# Changing a minibinder against a Burkholderiaceae DUF4279 domain-containing protein

Target, a DUF4279 domain-containing protein from Burkholderiaceae: MSACSRTYVTLCIYGSDADAMNRMADEIKISPTRTSNRNGLLGWFFETKELDSVDVADHLDLLLRELEAYGVDMKKIKEMGCWYRTYCFWSSVSGNGGPALQPKQMAALASLDMELHFDLWFDPPEEE

Starting minibinder, 64 residues: GNPEPEDLSKYVPVNSDTLKEFLDLFKSPKVEIIRVLIIISKKGVRIYFEFFFKDGKTRKRFVI

Modelled complex:
């Protein structure tokens, strides 16, 4: 069984136009946990870091419930000139393992046309 | 992790010229941490490997 030391997901929404990003923020209504401006690339982030769980499924449930609760229409987000992805951070206390997703979560992400990125970090395994 | 878009052009393709170096890194006592970035999209799956060396300065980057 894999051992996860830390995991969380992030809804990332990007744009290059400040007015478009402001309209997107007004449309989505979710308060971001962080924003950024990296050489004109604007970022809006909702991170599940505050959830104390090492189960990726819990983090995805939180994100998906927020999107549903606020009635977020990702198609409208794209129409505003923004693009998005879900980013999954996951770290192991060993040299193996990985995040596990439930079929219903995979279906929900696919219905949102949601690109998924896994950022996996492995320490060397302990001596046996 | 860093949710900002990453500069993926720094990653070297795994091919006949680089395969041995790539595989040897998994056995190298000089490597401290292996980071694996998996991007799953409509375009397919790309897998990026970043090897962090114990010297704290050297990094080797490969893509499949």
């Amino acid at each position: 069984m894999s051992a996860c030391s830390r995991t969380y997901v992030t809804l990332c929404i990007y744009g290059s136009d400040a007015d478009a990003m402001n309209r997107m923020a007004d449309e989505i209504k979710i308060s971001p946990t962080r924003t950024s401006n990296r050489n004109g690339l604007l970022g809006w982030f909702f991170e599940t870091k505050e959830l104390d769980s090492v189960d990726v499924a819990d983090h995805l449930d939180l994100l998906l419930r927020e999107l549903e609760a606020y009635g977020v229409d990702m198609k409208k987000i794209k129409e505003m000139g923004c693009w998005y992805r879900t980013y999954c951070f996951w770290s192991s206390v060993s040299g193996n393992g990985g995040p596990a997703l439930q079929p219903k979560q995979m279906a929900a992400l696919a219905s949102l046309d949601m690109e998924l990125h896994f950022d996996l970090w492995f320490d060397p395994p302990e001596e046996e | 992790g860093n949710p900002e878009p990453e500069d993926l052009s720094k990653y070297v393709p795994v091919n006949s010229d680089t395969l041995k170096e790539f595989l040897d890194l998994f056995k190298s006592p000089k490597v401290e941490i292996i980071r694996v970035l998996i991007i799953i999209s409509k375009k397919g799956v790309r897998i990026y490997f970043e090897f962090f060396f114990k010297d704290g300065k050297t990094r080797k980057r490969f893509v499949i």

All structures and effects on binding described here were computed, and none was tested by experiment.

## D to E at position 17 and V to I at position 36

Binding-wise, the mutant with D to E at position 17 and V to I at position 36 was predicted to be about unchanged. Neither D17 nor E17 held a steady contact with the target. Like V36, I36 formed a backbone hydrogen bond with target L120 and rested against F122, so the extra methyl group seemed to be tolerated. Binder G1 lost its backbone hydrogen bond to target Y8. The starting design remained the parent sequence, the best so far and the basis for the next mutant.

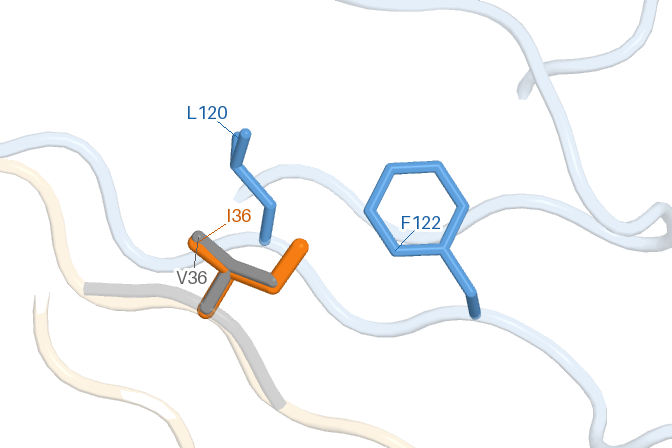
V to I at position 36 beside target L120 and F122, with the old side chain gray, the new one orange and target residues blue. The close-ups each come from a single predicted structure, whose polar contacts are dashed; only those that persist from model to model count as bonds in the text.

## I to R at position 40 and K to N at position 42

The sequence containing I to R at position 40 and K to N at position 42 was predicted to bind more loosely. Binder I40 had paired its backbone with target L116 and leaned on F118, while K42 had formed a salt bridge with target D113. The mutant could not be placed reliably on the target. Putting a charge against F118 or removing the partner of D113 could each have been responsible, and neither change was kept.

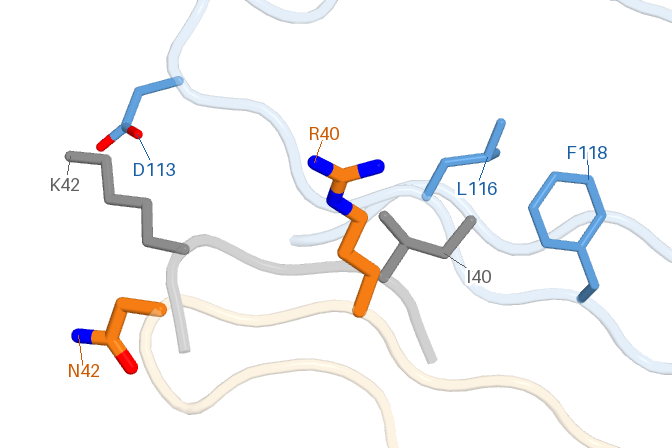
I to R at position 40 and K to N at position 42, with target D113, L116 and F118.

## L to E at position 37

With L to E at position 37, the binder seemed in the model to bind less strongly than the parent sequence. L37 had only grazed target H117, F118 and D119, and the mutant found no dependable binding position. A carboxylate this near D119 may have been repelled, so even a lightly engaged position could matter. The change was dropped.

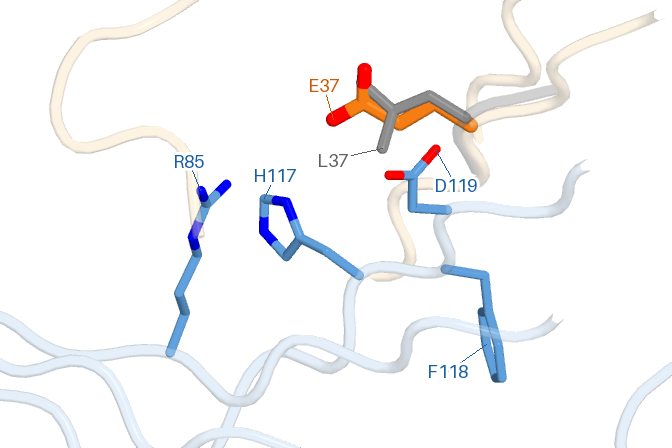
L to E at position 37, with target R85, H117, F118 and D119.

## E to F at position 4

E to F at position 4 was probably a neutral change for predicted binding. Binder E4 had a salt bridge to target R34, a hydrogen bond to S36 and contact with R38 and F45. F4 instead lay against target S36, R38 and L41. The ring's nonpolar contacts may have roughly repaid the lost polar ones. The parent sequence stayed.

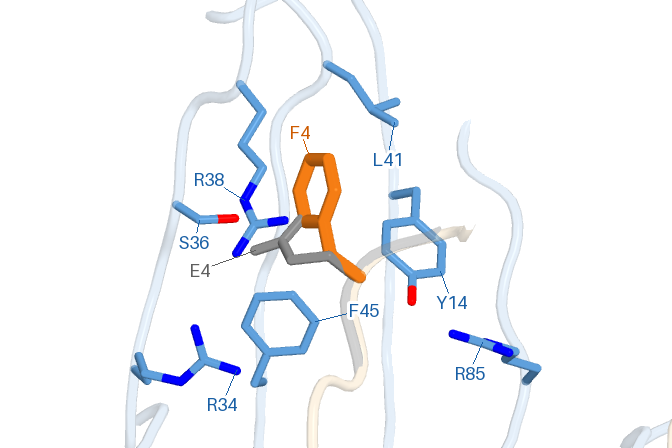
E to F at position 4, with target R34, S36, R38, L41 and F45.

## R to K at position 35 and V to N at position 36

Under R to K at position 35 and V to N at position 36, predicted binding was worse, and the binder's placement became uncertain. R35 had formed a salt bridge with target D119 and lain against W121, and V36 had paired with target L120 and touched F122. Lysine keeps the charge but lacks arginine's flat guanidinium group, while asparagine is polar and a poorer strand former than valine. Either could have hurt, and both were discarded.

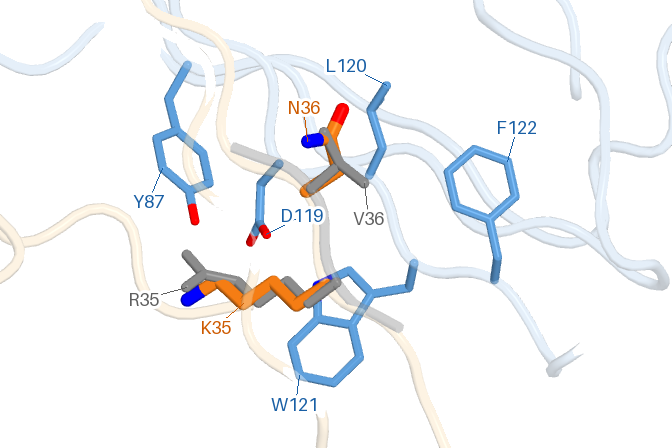
R to K at position 35 and V to N at position 36, with target D119, L120, W121 and F122.

## L to M at position 37

Binding-wise, the mutant with L to M at position 37 was computed to be about the same. Where L37 had brushed target H117, F118 and D119, M37 brushed only F118. Beside the glutamate result, this suggested that an uncharged, nonpolar side chain mattered more here than its exact shape. The parent sequence kept its leucine.

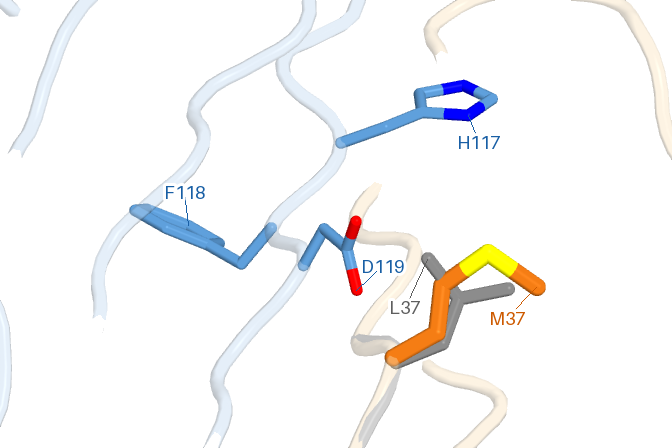
L to M at position 37, with target H117, F118 and D119.

## E to S at position 4 and K to Y at position 42

The sequence containing E to S at position 4 and K to Y at position 42 was expected to bind more loosely, and it yielded no trustworthy complex. The changes removed the charges behind the salt bridges from binder E4 to target R34 and from binder K42 to target D113. Phenylalanine had shown that the E4 charge was dispensable, which cast suspicion on position 42, but serine also lacks the bulk to make substitute contacts. Neither change was kept.

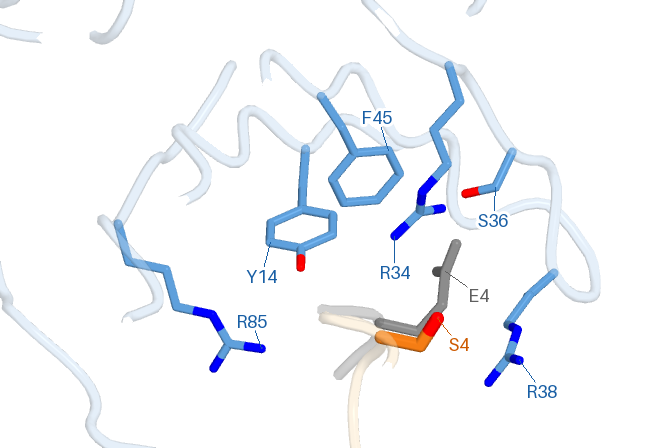
E to S at position 4, with target R34, S36, R38 and F45.

## R to A at position 35

The mutant with R to A at position 35 appeared to bind the modeled target less strongly than the parent sequence, with no well-defined position on it. Alanine could neither form the salt bridge with target D119 nor cover W121 as R35 had. Because this change came alone, it showed that the arginine side chain mattered to the prediction. R35 stayed.

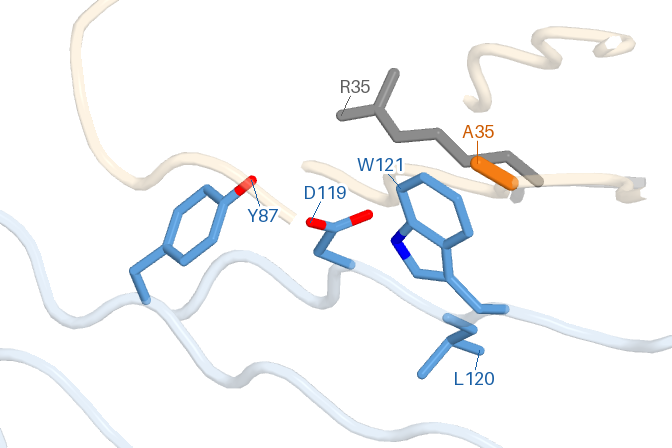
R to A at position 35, with target Y87, D119, L120 and W121.

## I to A at position 33 and V to I at position 36

Together, I to A at position 33 and V to I at position 36 probably made a worse binder, by the prediction. Binder I33 had rested on target W121, and V36 had engaged L120 and F122, but the mutant's arrangement was too uncertain to read. Since I36 had been tolerated earlier, the likelier cause was that alanine was too short to reach W121. Both changes were set aside.

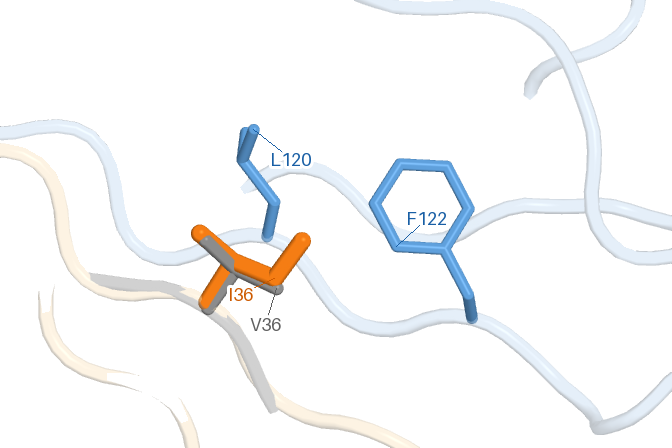
V to I at position 36, with target L120 and F122.

## F to N at position 52

Under F to N at position 52, computed binding was worse, and no reliable complex emerged. F52, on the binder's second strand, had joined I33 and R35 around target W121. A small polar amide probably could not replace that aromatic contact, and it may also have unsettled the binder's own fold. The phenylalanine was retained.

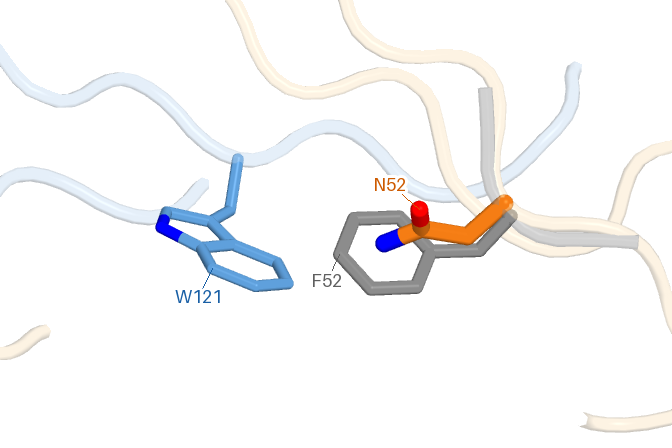
F to N at position 52, with target W121.

## E to K at position 32

Binding-wise, the mutant with E to K at position 32 was predicted to be improved. Binder E32 had skimmed target P124, and K32 skimmed D123 and P124, while G1 lost its backbone hydrogen bond to target Y8. These contacts did not explain the gain. The target's chain ends in an acidic stretch nearby, so reversing the charge may have turned repulsion into loose attraction. This mutant became the parent sequence.

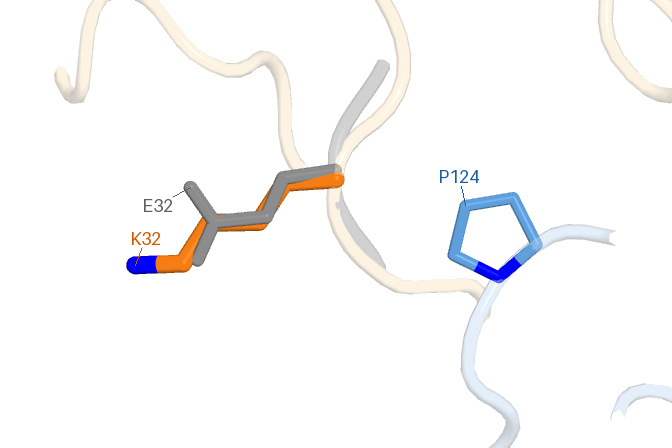
E to K at position 32, with target P124.

## I to T at position 38

The sequence containing I to T at position 38 was predicted to bind more loosely. T38 kept the backbone hydrogen bond with target F118 but lost the side-chain contact that I38 had with it. Farther along, binder I40 lost its backbone pairing with target L116, and K42 its salt bridge with D113, although G1 regained its bond to Y8. The smaller, more polar threonine seemed to let that end of the strand loosen. It was not kept.

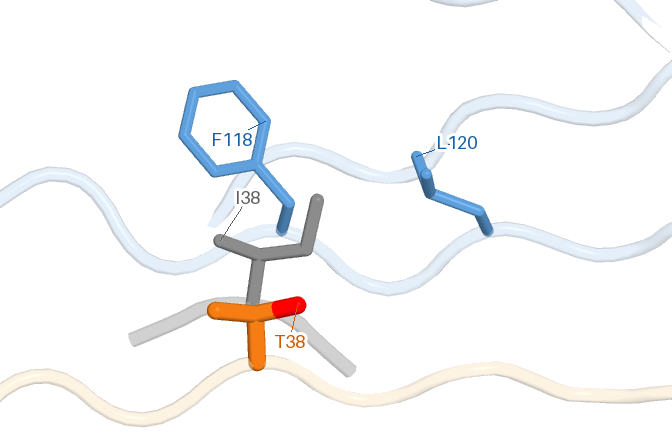
I to T at position 38, with target F118 and L120.

## N to Y at position 2 and P to D at position 3

With N to Y at position 2 and P to D at position 3, the binder seemed in the model to bind more strongly than the parent sequence. In that parent, N2 had scarcely reached target R34, while P3 had touched Y87 and hydrogen-bonded through its backbone to Y14 and R85.

Y2 now lay against target T10, C12, F45, E47 and Y87, with hydrogen bonds to T10 and E47 and a backbone bond to Y14. D3 formed salt bridges with target R34 and R38 and sat against S36 and R38. Binder E4 lost its hydrogen bond to target S36, and I39 gained contact with E115. A hydroxyl-bearing ring suited the mixed aromatic and polar patch, and an acid suited the arginines, though their shares of the gain could not be separated. Both entered the parent sequence.

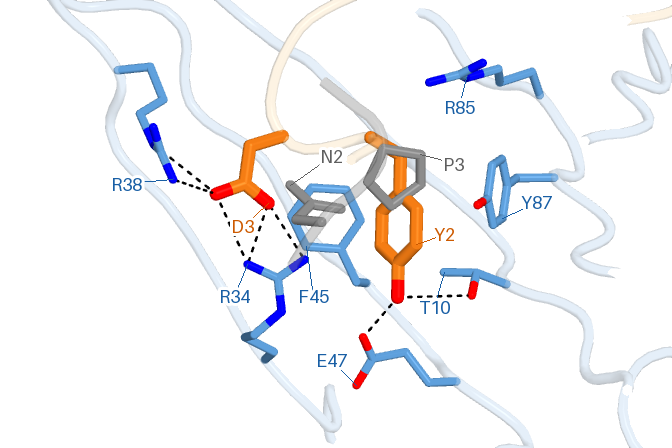
N to Y at position 2 and P to D at position 3, with target T10, R34, R38, F45, E47 and Y87.

## Y to W at position 2

Y to W at position 2 gave what was predicted to be a far worse binder. Of the target residues that Y2 had engaged, W2 touched only Y87, and the hydrogen bonds to T10, E47 and Y14 were gone. Binder D3 and E4 no longer lay against target R38, nor I39 against E115. The larger ring, lacking a hydroxyl, apparently could not sit where tyrosine had. Y2 stayed.

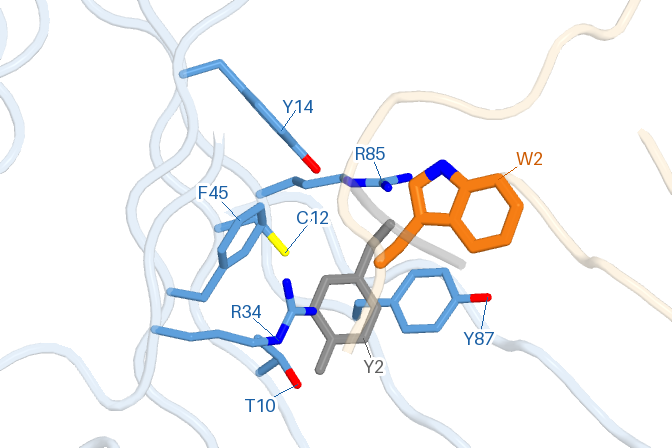
Y to W at position 2, with target T10, C12, Y14, F45 and Y87.

## Y to E at position 2 and I to Q at position 39

Under Y to E at position 2 and I to Q at position 39, predicted binding was far worse. E2 still hydrogen-bonded to target T10 and Y14, touched F45 and Y87, and added a salt bridge with R34. However, it lost contact with C12 and put a negative charge near E47, tyrosine's hydrogen-bond partner. Q39 kept the contact I39 had with target H117 but lost E115. Binder G1 gained a backbone bond to target R85, and L37 a contact with D119. Repulsion from E47 was a plausible cause, though Q39 may have contributed. Both changes were dropped.

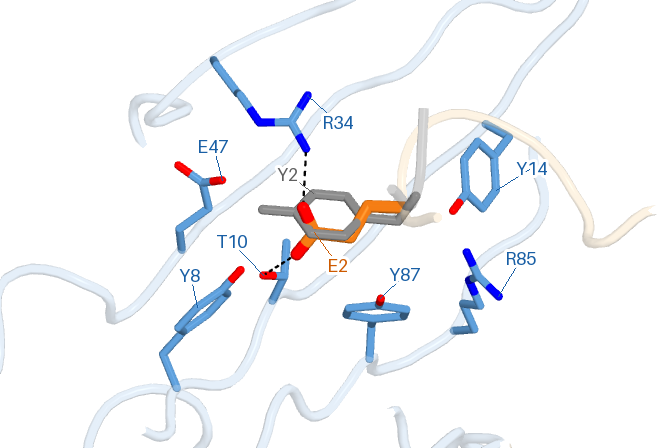
Y to E at position 2, with target T10, Y14, R34, E47 and Y87.

## D to R at position 3 and K to M at position 32

Binding-wise, the mutant with D to R at position 3 and K to M at position 32 was computed to be severely impaired. R3 lost the salt bridges D3 had made with target R34 and R38, and only grazed Y14 and Y87. Binder Y2 lost its bonds to target T10 and Y14 and its contact with C12, while P5 gained contact with Y14. M32 brushed target D123 and P124 as K32 had. Repulsion between arginines probably displaced the binder's N-terminal loop, but losing the K32 charge may have added to the damage. Neither change was kept.

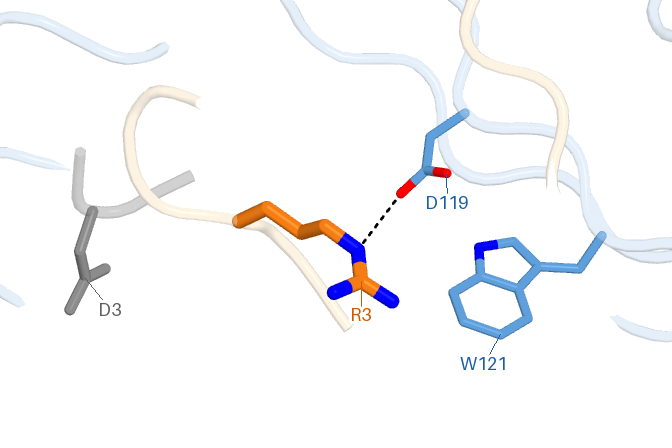
D to R at position 3, with the old binder laid onto the new pose and target D119 and W121 drawn.

## I to K at position 33 and K to R at position 54

The sequence containing I to K at position 33 and K to R at position 54 was predicted to bind more tightly. K33 kept the contact I33 had with target W121, reached F122 and formed a salt bridge with D123. Unlike alanine, lysine has a long hydrocarbon stem to lay against the ring, and its charged tip suited the neighboring acid. R54 just reached target P124, where K54 had held no steady contact, and binder I38 gained contact with target L120. The contacts pointed to K33, but it was never tried alone. Both changes were carried forward.

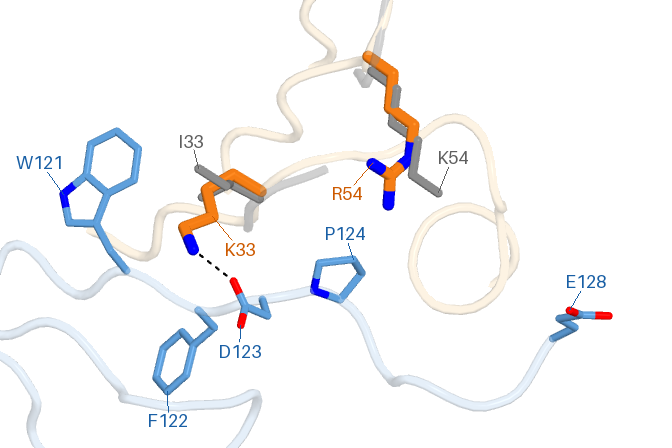
I to K at position 33 and K to R at position 54, with target W121, F122, D123, P124 and E128.

## The resulting design

That mutant was the best overall and was predicted to bind far better than the starting design. It carried the changes to Y2, D3, K32, K33 and R54.

Final sequence: GYDEPEDLSKYVPVNSDTLKEFLDLFKSPKVKKIRVLIIISKKGVRIYFEFFFRDGKTRKRFVI

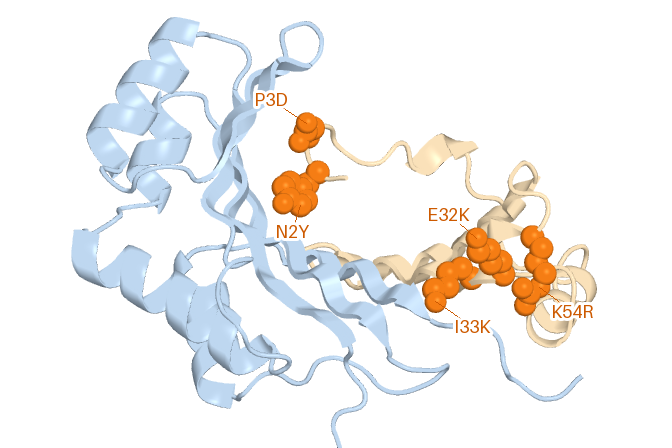
The final complex, with the target pale blue, the binder pale orange and the side chains that differ from the start as orange spheres.

## What this target wants from a binder

The predictions favored a strand whose backbone paired, at binder positions 34, 36, 38 and 40, with target F122, L120, F118 and L116. Branched nonpolar side chains suited it, with V or I at 36 and I at 38 and 40. Target W121 was best surrounded by R35, F52 and a long side chain at 33. Positive charges at binder positions 33, 35 and 42 met target D123, D119 and D113, and K was preferred to E at 32.

In the binder's N-terminal loop, the predictions favored tyrosine at position 2, reaching target T10 and E47, and an acid at position 3, facing target R34 and R38. Position 4 accepted E or F, and position 37 accepted L or M.

The modeled results argued against tryptophan at 2, an acid at 37, threonine at 38 and shrinking the side chains around target W121. Less certainly, because the changes came in pairs, they also disfavored an acid at 2, a positive charge at 3, polar residues at 36 and 40, and removing the charge at 42.